The target is small ribosomal subunit protein uS7 from Desulfotalea psychrophila: MSRRKTIEKRPVTPDPRFNSVLVAKFTNGLMERGKKSLAQRIFYDAMDLVADRMKDEEPLTVFEEAMEKVRPRVEVKSRRVGGATYQVPMEIRQARRNALAIRWIISYAKSRSGKCMSEKLASEVMDAFNNRGAAVKKRDDTHRMAEANKAFAHYRW

The starting design is a 91-residue minibinder: PSPEEQMVDALEEFVKAGGDSQAEKDRFMQRAFQIFLKYMMEHPNIDASKETRKALKRIKKIAKKAKGLSREELREKVRKIFDDIEEIAAQ

Predicted structure:
């Protein structure tokens, strides 16, 4: 009997403050050692900082726009053809786009100077909202890499 | 290893392989492309796609004449390419 493929997506409970599945997924990415309550507190404190610094914007809107600025459209994937390895541009499925944006915002926030993760996360999110910061730069570099590899296909010996 | 050394290694491997078949040429160009592109991407003020293509034209000319050149001669020719990149990056 062949293994049945799961058609049904696993549900993610929306977060209790914003009622957002995206926030819940982001908080899961923040979680270390299963400490969901701590990850939620870090995120909500970061959103409070965003609200304080950007009084003309709703913090959820800032976060959602920051996520959109960081989501990559295309990336390269290694392919082996005729004994050579090529970097091939490929469109990214939506679930992976979300996962990459979450990963990049969190990892680059962690890389910022300072000790308070809520402050570092707020700074990265606000920078991304303004189309700046390391996570947006990573998105741009991912797209530049894909563009360069697409253009290379026209170069011949 | 530095991008410069990686490129010299690629040239030596190409010469060692004979450099005659299209497969050998394609493998060399792909490796050279990735070395230059990675280096160009470290410079935010460079048009990475355009400058990588320019560097590829130059390294192809070197590769065509690489038989009979010592590693030091290859390094010198490769260094000129990277020096020009550094000059553009400084603008």
């Amino acid at each position: 009997m062949s293994r049945r493929k799961t058609i049904e997506k696993r549900p993610v409970t929306p977060d209790p403050r914003f009622n957002s599945v995206l926030v819940a997924k982001f908080t899961n990415g923040l979680m270390e050692r299963g400490k969901k309550s701590l990850a939620q507190r870090i995120f909500y404190d970061a959103m409070d900082l965003v609200a304080d610094r950007m009084k003309d914007e709703e913090p959820l809107t800032v976060f959602e726009e920051a996520m959109e600025k960081v989501r990559p459209r295309v990336e390269v994937k290694s392919r082996r053809v005729g004994g050579a390895t090529y970097q091939v541009p490929m469109e990214i499925r939506q679930a992976r786009r979300n996962a990459l944006a979450i990963r990049w915002i969190i990892s680059y926030a962690k890389s910022r100077s300072g000790k308070c993760m809520s402050e570092k996360l707020a700074s990265e999110v606000m920078d991304a909202f303004n189309n700046r910061g390391a996570a947006v730069k990573k998105r741009d570099d991912t797209h530049r890499m894909a563009e360069a590899n697409k253009a290379f296909a026209h170069y011949r010996w | 290893p530095s991008p410069e050394e990686q490129m010299v290694d690629a040239l030596e491997e190409f010469v060692k392989a004979g450099g005659d078949s299209q497969a050998e040429k394609d493998r060399f160009m792909q490796r050279a492309f990735q070395i230059f592109l990675k280096y160009m991407m470290e410079h935010p003020n460079i048009d990475a796609s355009k400058e990588t293509r320019k560097a590829l034209k130059r390294i192809k000319k070197i590769a065509k004449k690489a038989k009979g050149l010592s590693r030091e001669e290859l390094r010198e020719k490769v260094r000129k390419i990277f020096d020009d990149i550094e000059e553009i990056a400084a603008q």

The site comprises a target helix spanning Asp141 to Phe152, the tail from Tyr155 to Trp157, and a strand around Tyr86. The binder meets it mainly with helices 2 and 3. All structures and binding effects here are predicted by computation, and none has been measured. Each round tests a mutation against the parent sequence, meaning the best design so far.

The first round makes R27K in helix 2, and predicted affinity is higher. Arg27 only grazes target Gly83, and Lys27 has no lasting contact, so the contacts do not explain the gain. R27K joins the parent sequence.

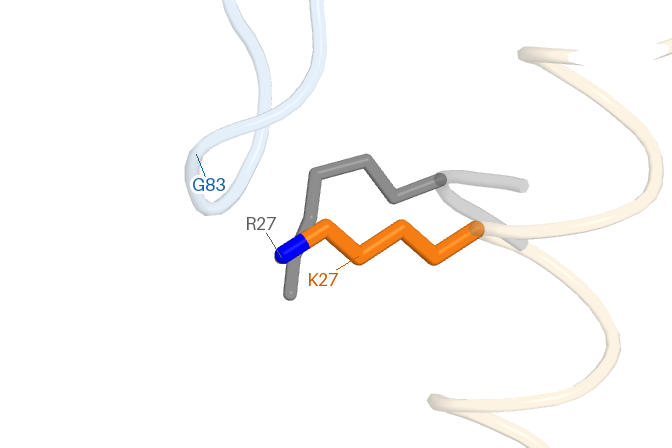
R27K beside target Gly83, with the old side chain gray, the new one orange and the target's residues blue. The close-ups each come from a single predicted structure, whose polar contacts are dashed; the text counts only contacts that most of the models share.

K25L, also in helix 2, is predicted to weaken binding greatly. Lys25 rests against target Trp157, whereas leucine finds no stable partner and the binder shifts. Binder Gln34 reaches target Gln87, but binder Phe14, Met29 and Ser49 lose target Trp157, Tyr155 and Ala148, respectively. A branched hydrophobic side chain may fit poorly here, so Lys25 stays.

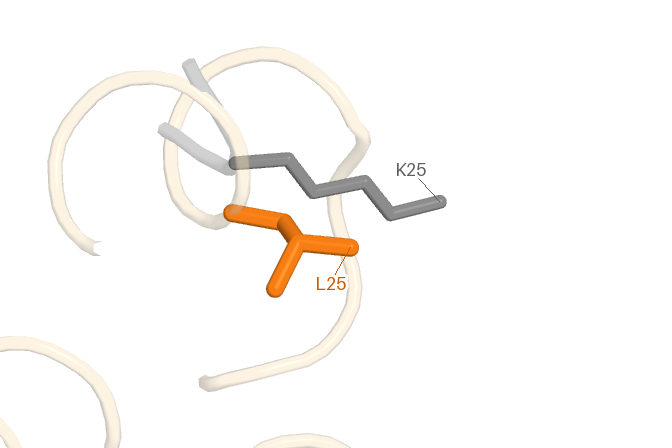
K25L, with the old binder superimposed on the new pose.

Q30R in helix 2 is predicted to improve binding. Gln30 lies against target Tyr86 and hydrogen-bonds to the backbone of target Thr85. Arginine keeps that packing, hydrogen-bonds to Tyr86 instead, and also touches target Phe152. Its length probably lets it bridge the target's strand and helix. The backbone of binder Met40 also gains a hydrogen bond to target Arg144. Q30R is carried forward.

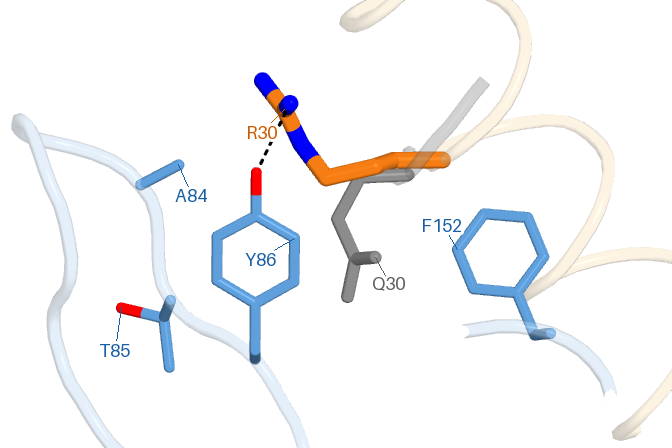
Q30R with target Ala84, Thr85, Tyr86 and Phe152.

In helix 3, R53Q is predicted to be advantageous. Arg53 hardly reaches target Ala151, while glutamine settles against it. A shorter, neutral side chain may sit more easily beside this small nonpolar residue. The parent sequence now includes Gln53.

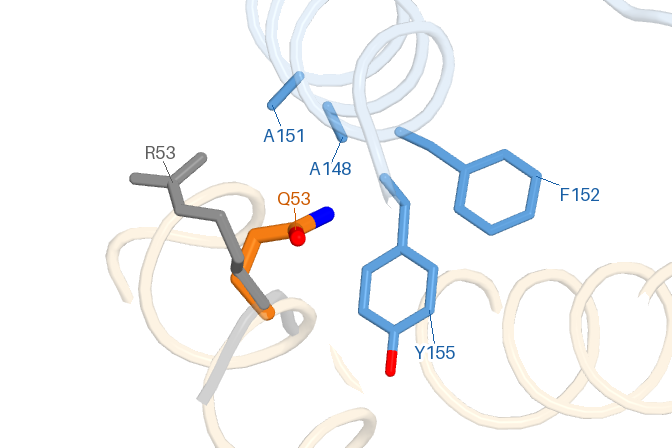
R53Q with target Ala148, Ala151, Phe152 and Tyr155.

H43F, in the loop after helix 2, leaves predicted affinity essentially unchanged. Both residues hydrogen-bond to target Arg144 through the backbone, which probably explains why the side chain swap matters little. His43 is retained.

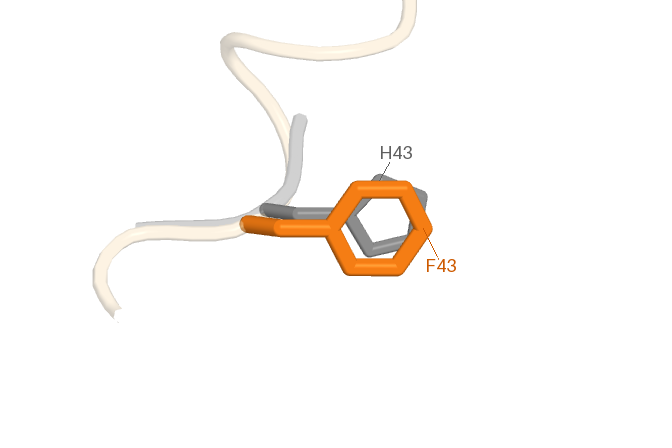
H43F in the binder's loop.

The next round tries F33D in helix 2, and predicted affinity is far lower. Phe33 covers target Ala148, Asn149 and Phe152, but with aspartate the binder cannot be placed reliably. The likely cost is exchanging a broad nonpolar ring for a small charged group that prefers water. The mutation is discarded.

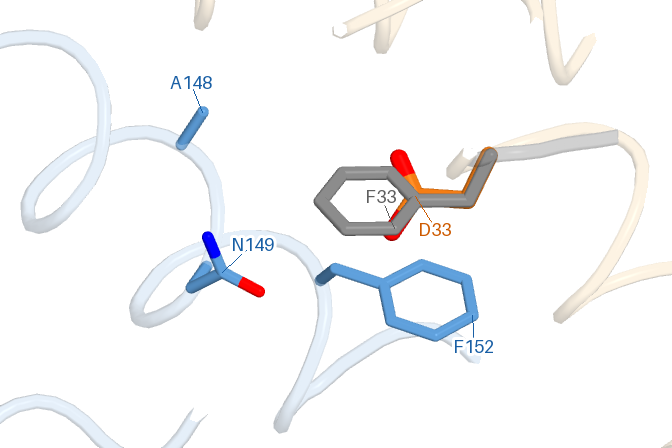
F33D overlaid on the earlier pose, with target Ala148, Asn149 and Phe152.

K80A in helix 4 is predicted to be tolerated, with no clear gain. Neither residue engages the target consistently, in keeping with a position outside the interface. The parent sequence keeps Lys80.

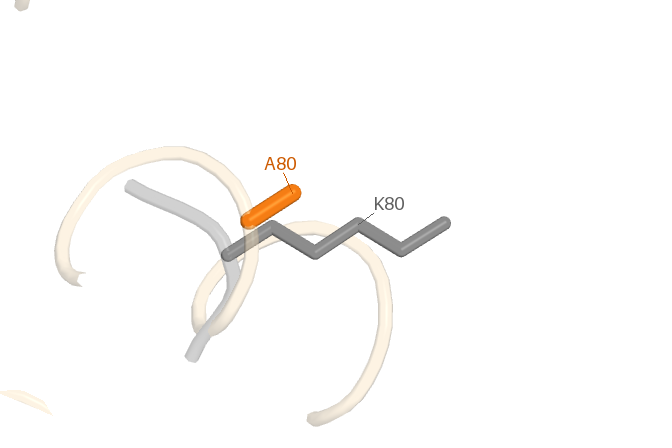
K80A in the binder's helix 4.

Back in helix 2, F33I is predicted to impair binding. Isoleucine keeps target Phe152 and picks up Tyr155, but gives up Ala148 and Asn149. As the binder shifts, its Asp26 forms a salt bridge with target Arg156 and its Phe28 meets target Trp157, while its Lys27 approaches the like charge of target Arg80. Binder Arg30, Met40 and Met41 lose their links to target Phe152, Arg144 and Asp141, respectively. Hydrophobicity alone seems unable to replace the ring's size and shape, and Phe33 remains.

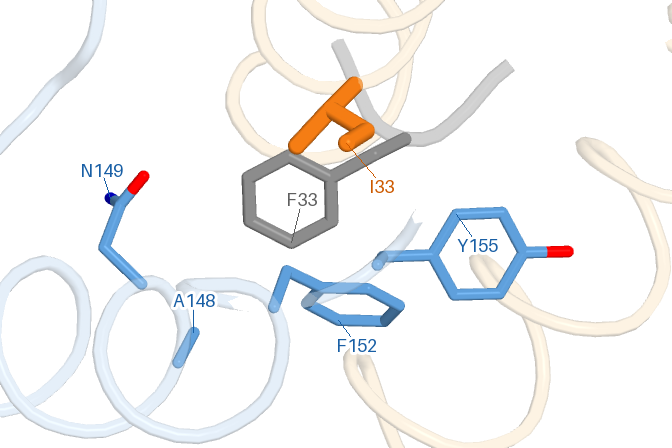
F33I with target Ala148, Asn149, Phe152 and Tyr155.

With the loop mutation P44Q, the design is predicted to bind about as well as before. Pro44 brushes target Arg144, and glutamine instead leans on target Lys137. This peripheral contact brings no evident benefit, and the mutation is not kept.

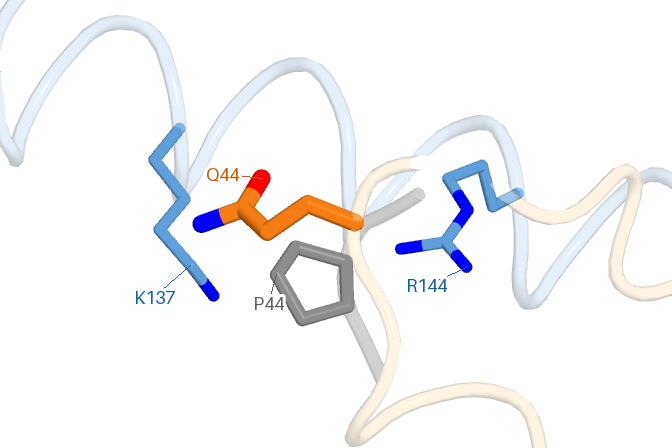
P44Q with target Lys137 and Arg144.

K64R in helix 3 makes little difference to predicted affinity. Lys64 lies against target Trp157, which arginine only skims, and binder Lys60 loses its hydrogen bond to that residue's backbone. These particular contacts appear dispensable, although Lys64 stays.

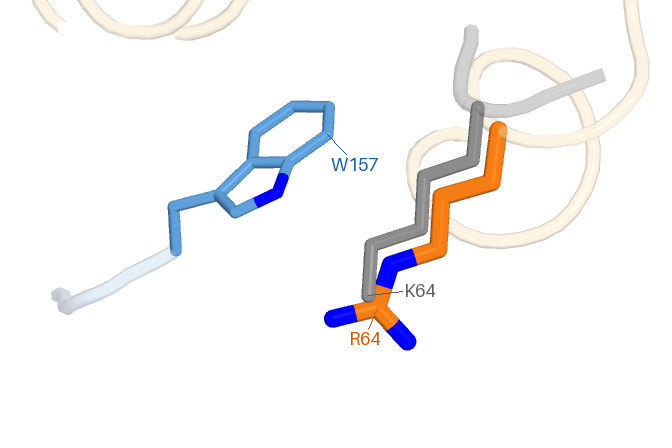
K64R beside target Trp157.

Q53I, in the same helix, is predicted to be neutral. Isoleucine preserves glutamine's contact with target Ala151 and adds Tyr155, while binder Lys57 and Ala63 meet target Tyr155 and Trp157, respectively. Added contacts therefore need not improve a design. Either uncharged side chain seems to suit this position, and Gln53 is retained.

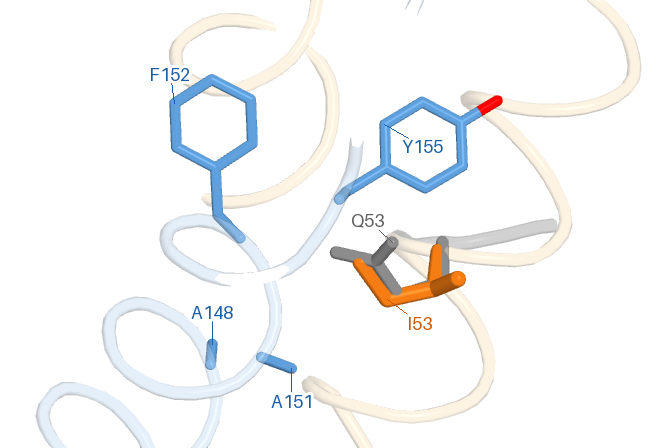
Q53I with target Ala148, Ala151, Phe152 and Tyr155.

L37E in helix 2 is predicted to be severely damaging. Leu37 nestles against target Met145 and Ala148, whereas the glutamate variant yields no trustworthy bound arrangement. That nonpolar patch probably cannot compensate for stripping water from a carboxylate. Leu37 stays.

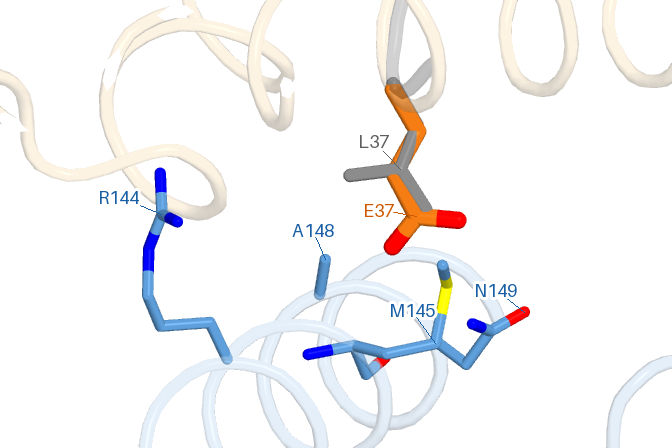
L37E overlaid on the earlier pose, with target Arg144, Met145, Ala148 and Asn149.

With M41K, near the end of helix 2, the design is predicted to bind far worse. Met41 fits against target Asp141 and Arg144, and lysine leaves the binder's placement uncertain. Although lysine could in principle pair with the aspartate, repulsion from the arginine and poorer packing may dominate. The mutation is dropped.

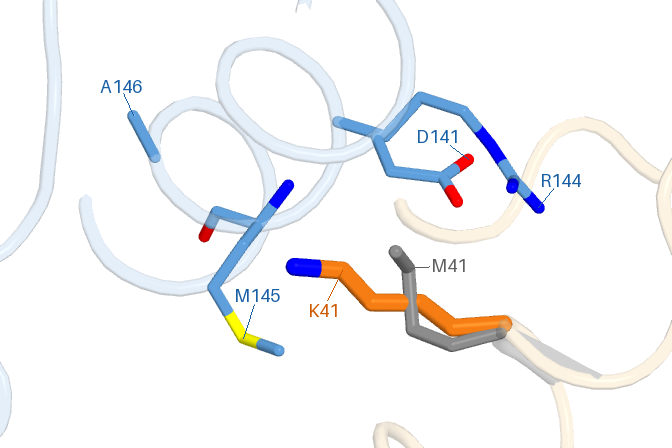
M41K overlaid on the earlier pose, with target Asp141, Arg144, Met145 and Ala146.

K25Y in helix 2 is predicted to weaken binding sharply. The parent's lysine touches target Trp157, but no convincing complex emerges with tyrosine. Together with the leucine result, this suggests that bulky, largely hydrophobic groups are poorly accommodated here. The parent sequence is unchanged.

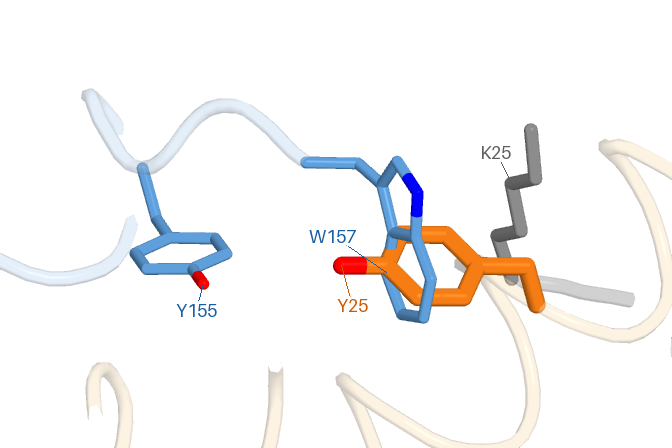
K25Y overlaid on the earlier pose, with target Tyr155 and Trp157.

For A48I in helix 3, predicted affinity is lower. Ala48 scarcely meets target Arg144, while isoleucine presses against it, and binder Ser49 gains a hydrogen bond to the backbone of target Ala148. However, binder Leu37 loses Ala148, and target Arg144 loses both its hydrogen bond to binder Met40 and its packing with Met41. The added bulk seems to disturb more useful neighboring contacts, so Ala48 remains.

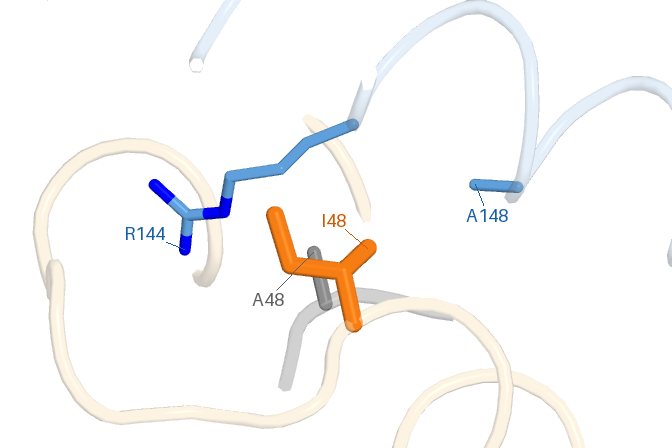
A48I with target Arg144 and Ala148.

K25G in helix 2 is predicted to be tolerated, leaving binding about level. Glycine keeps little of lysine's contact with target Trp157, and binder Lys60 loses its hydrogen bond there. In possible compensation, binder Gln22 touches Trp157, and binder Asp26 hydrogen-bonds to its backbone and forms a salt bridge with target Arg156. Lysine is thus not essential, which suggests that leucine and tyrosine suffer from what they add. K25G is not adopted.

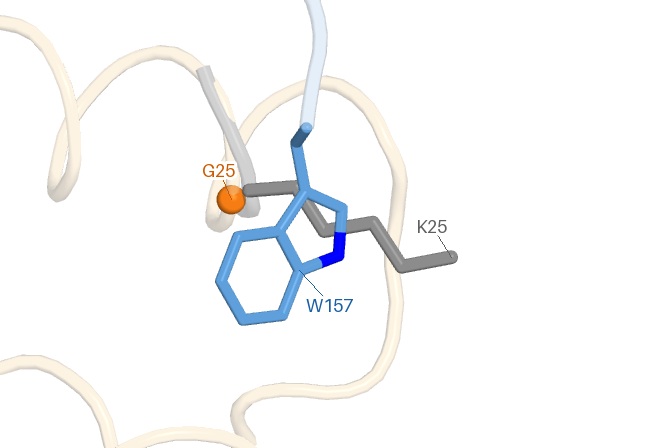
K25G beside target Trp157.

The best design overall carries R27K/Q30R/R53Q and is predicted to bind far better than the start, with a confidently modelled interface: PSPEEQMVDALEEFVKAGGDSQAEKDKFMRRAFQIFLKYMMEHPNIDASKETQKALKRIKKIAKKAKGLSREELREKVRKIFDDIEEIAAQ

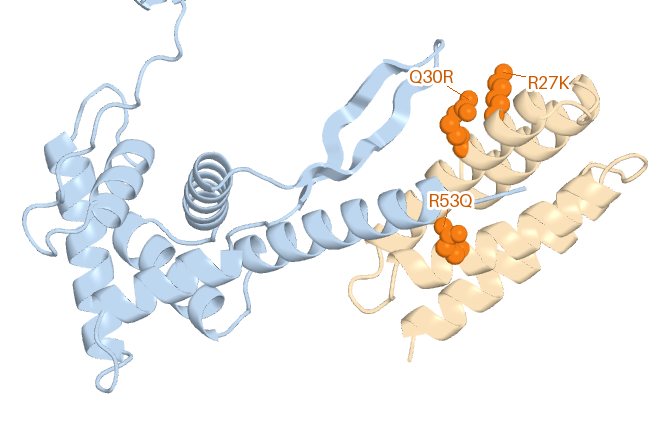
The final complex, with the target pale blue, the binder pale orange and the R27K/Q30R/R53Q side chains as orange spheres.

Against this target, the predictions favor a nonpolar ridge on binder helix 2: aromatic Phe33 over target Ala148, Asn149 and Phe152, Leu37 against target Met145 and Ala148, and Met41 beside target Asp141 and Arg144. Next to it, they favor a long hydrogen-bonding arginine at binder position 30, spanning target Tyr86 and Phe152, and an uncharged glutamine or isoleucine at 53, facing target Ala151. Lysine is preferred to arginine at 27, for no clear structural reason.

In the model, the backbones of binder Met40, His43 and Ile46 hold target Arg144, and a small residue at nearby binder position 48 is favored. Binder Phe14, Lys25, Met29, Leu56, Lys60 and Lys64 surround the target's aromatic tail, where some contacts can be traded without predicted cost. The changes to avoid are a negative charge at binder position 33 or 37, a positive charge at 41, loss of the ring at 33, and bulky hydrophobic side chains at 25 or 48.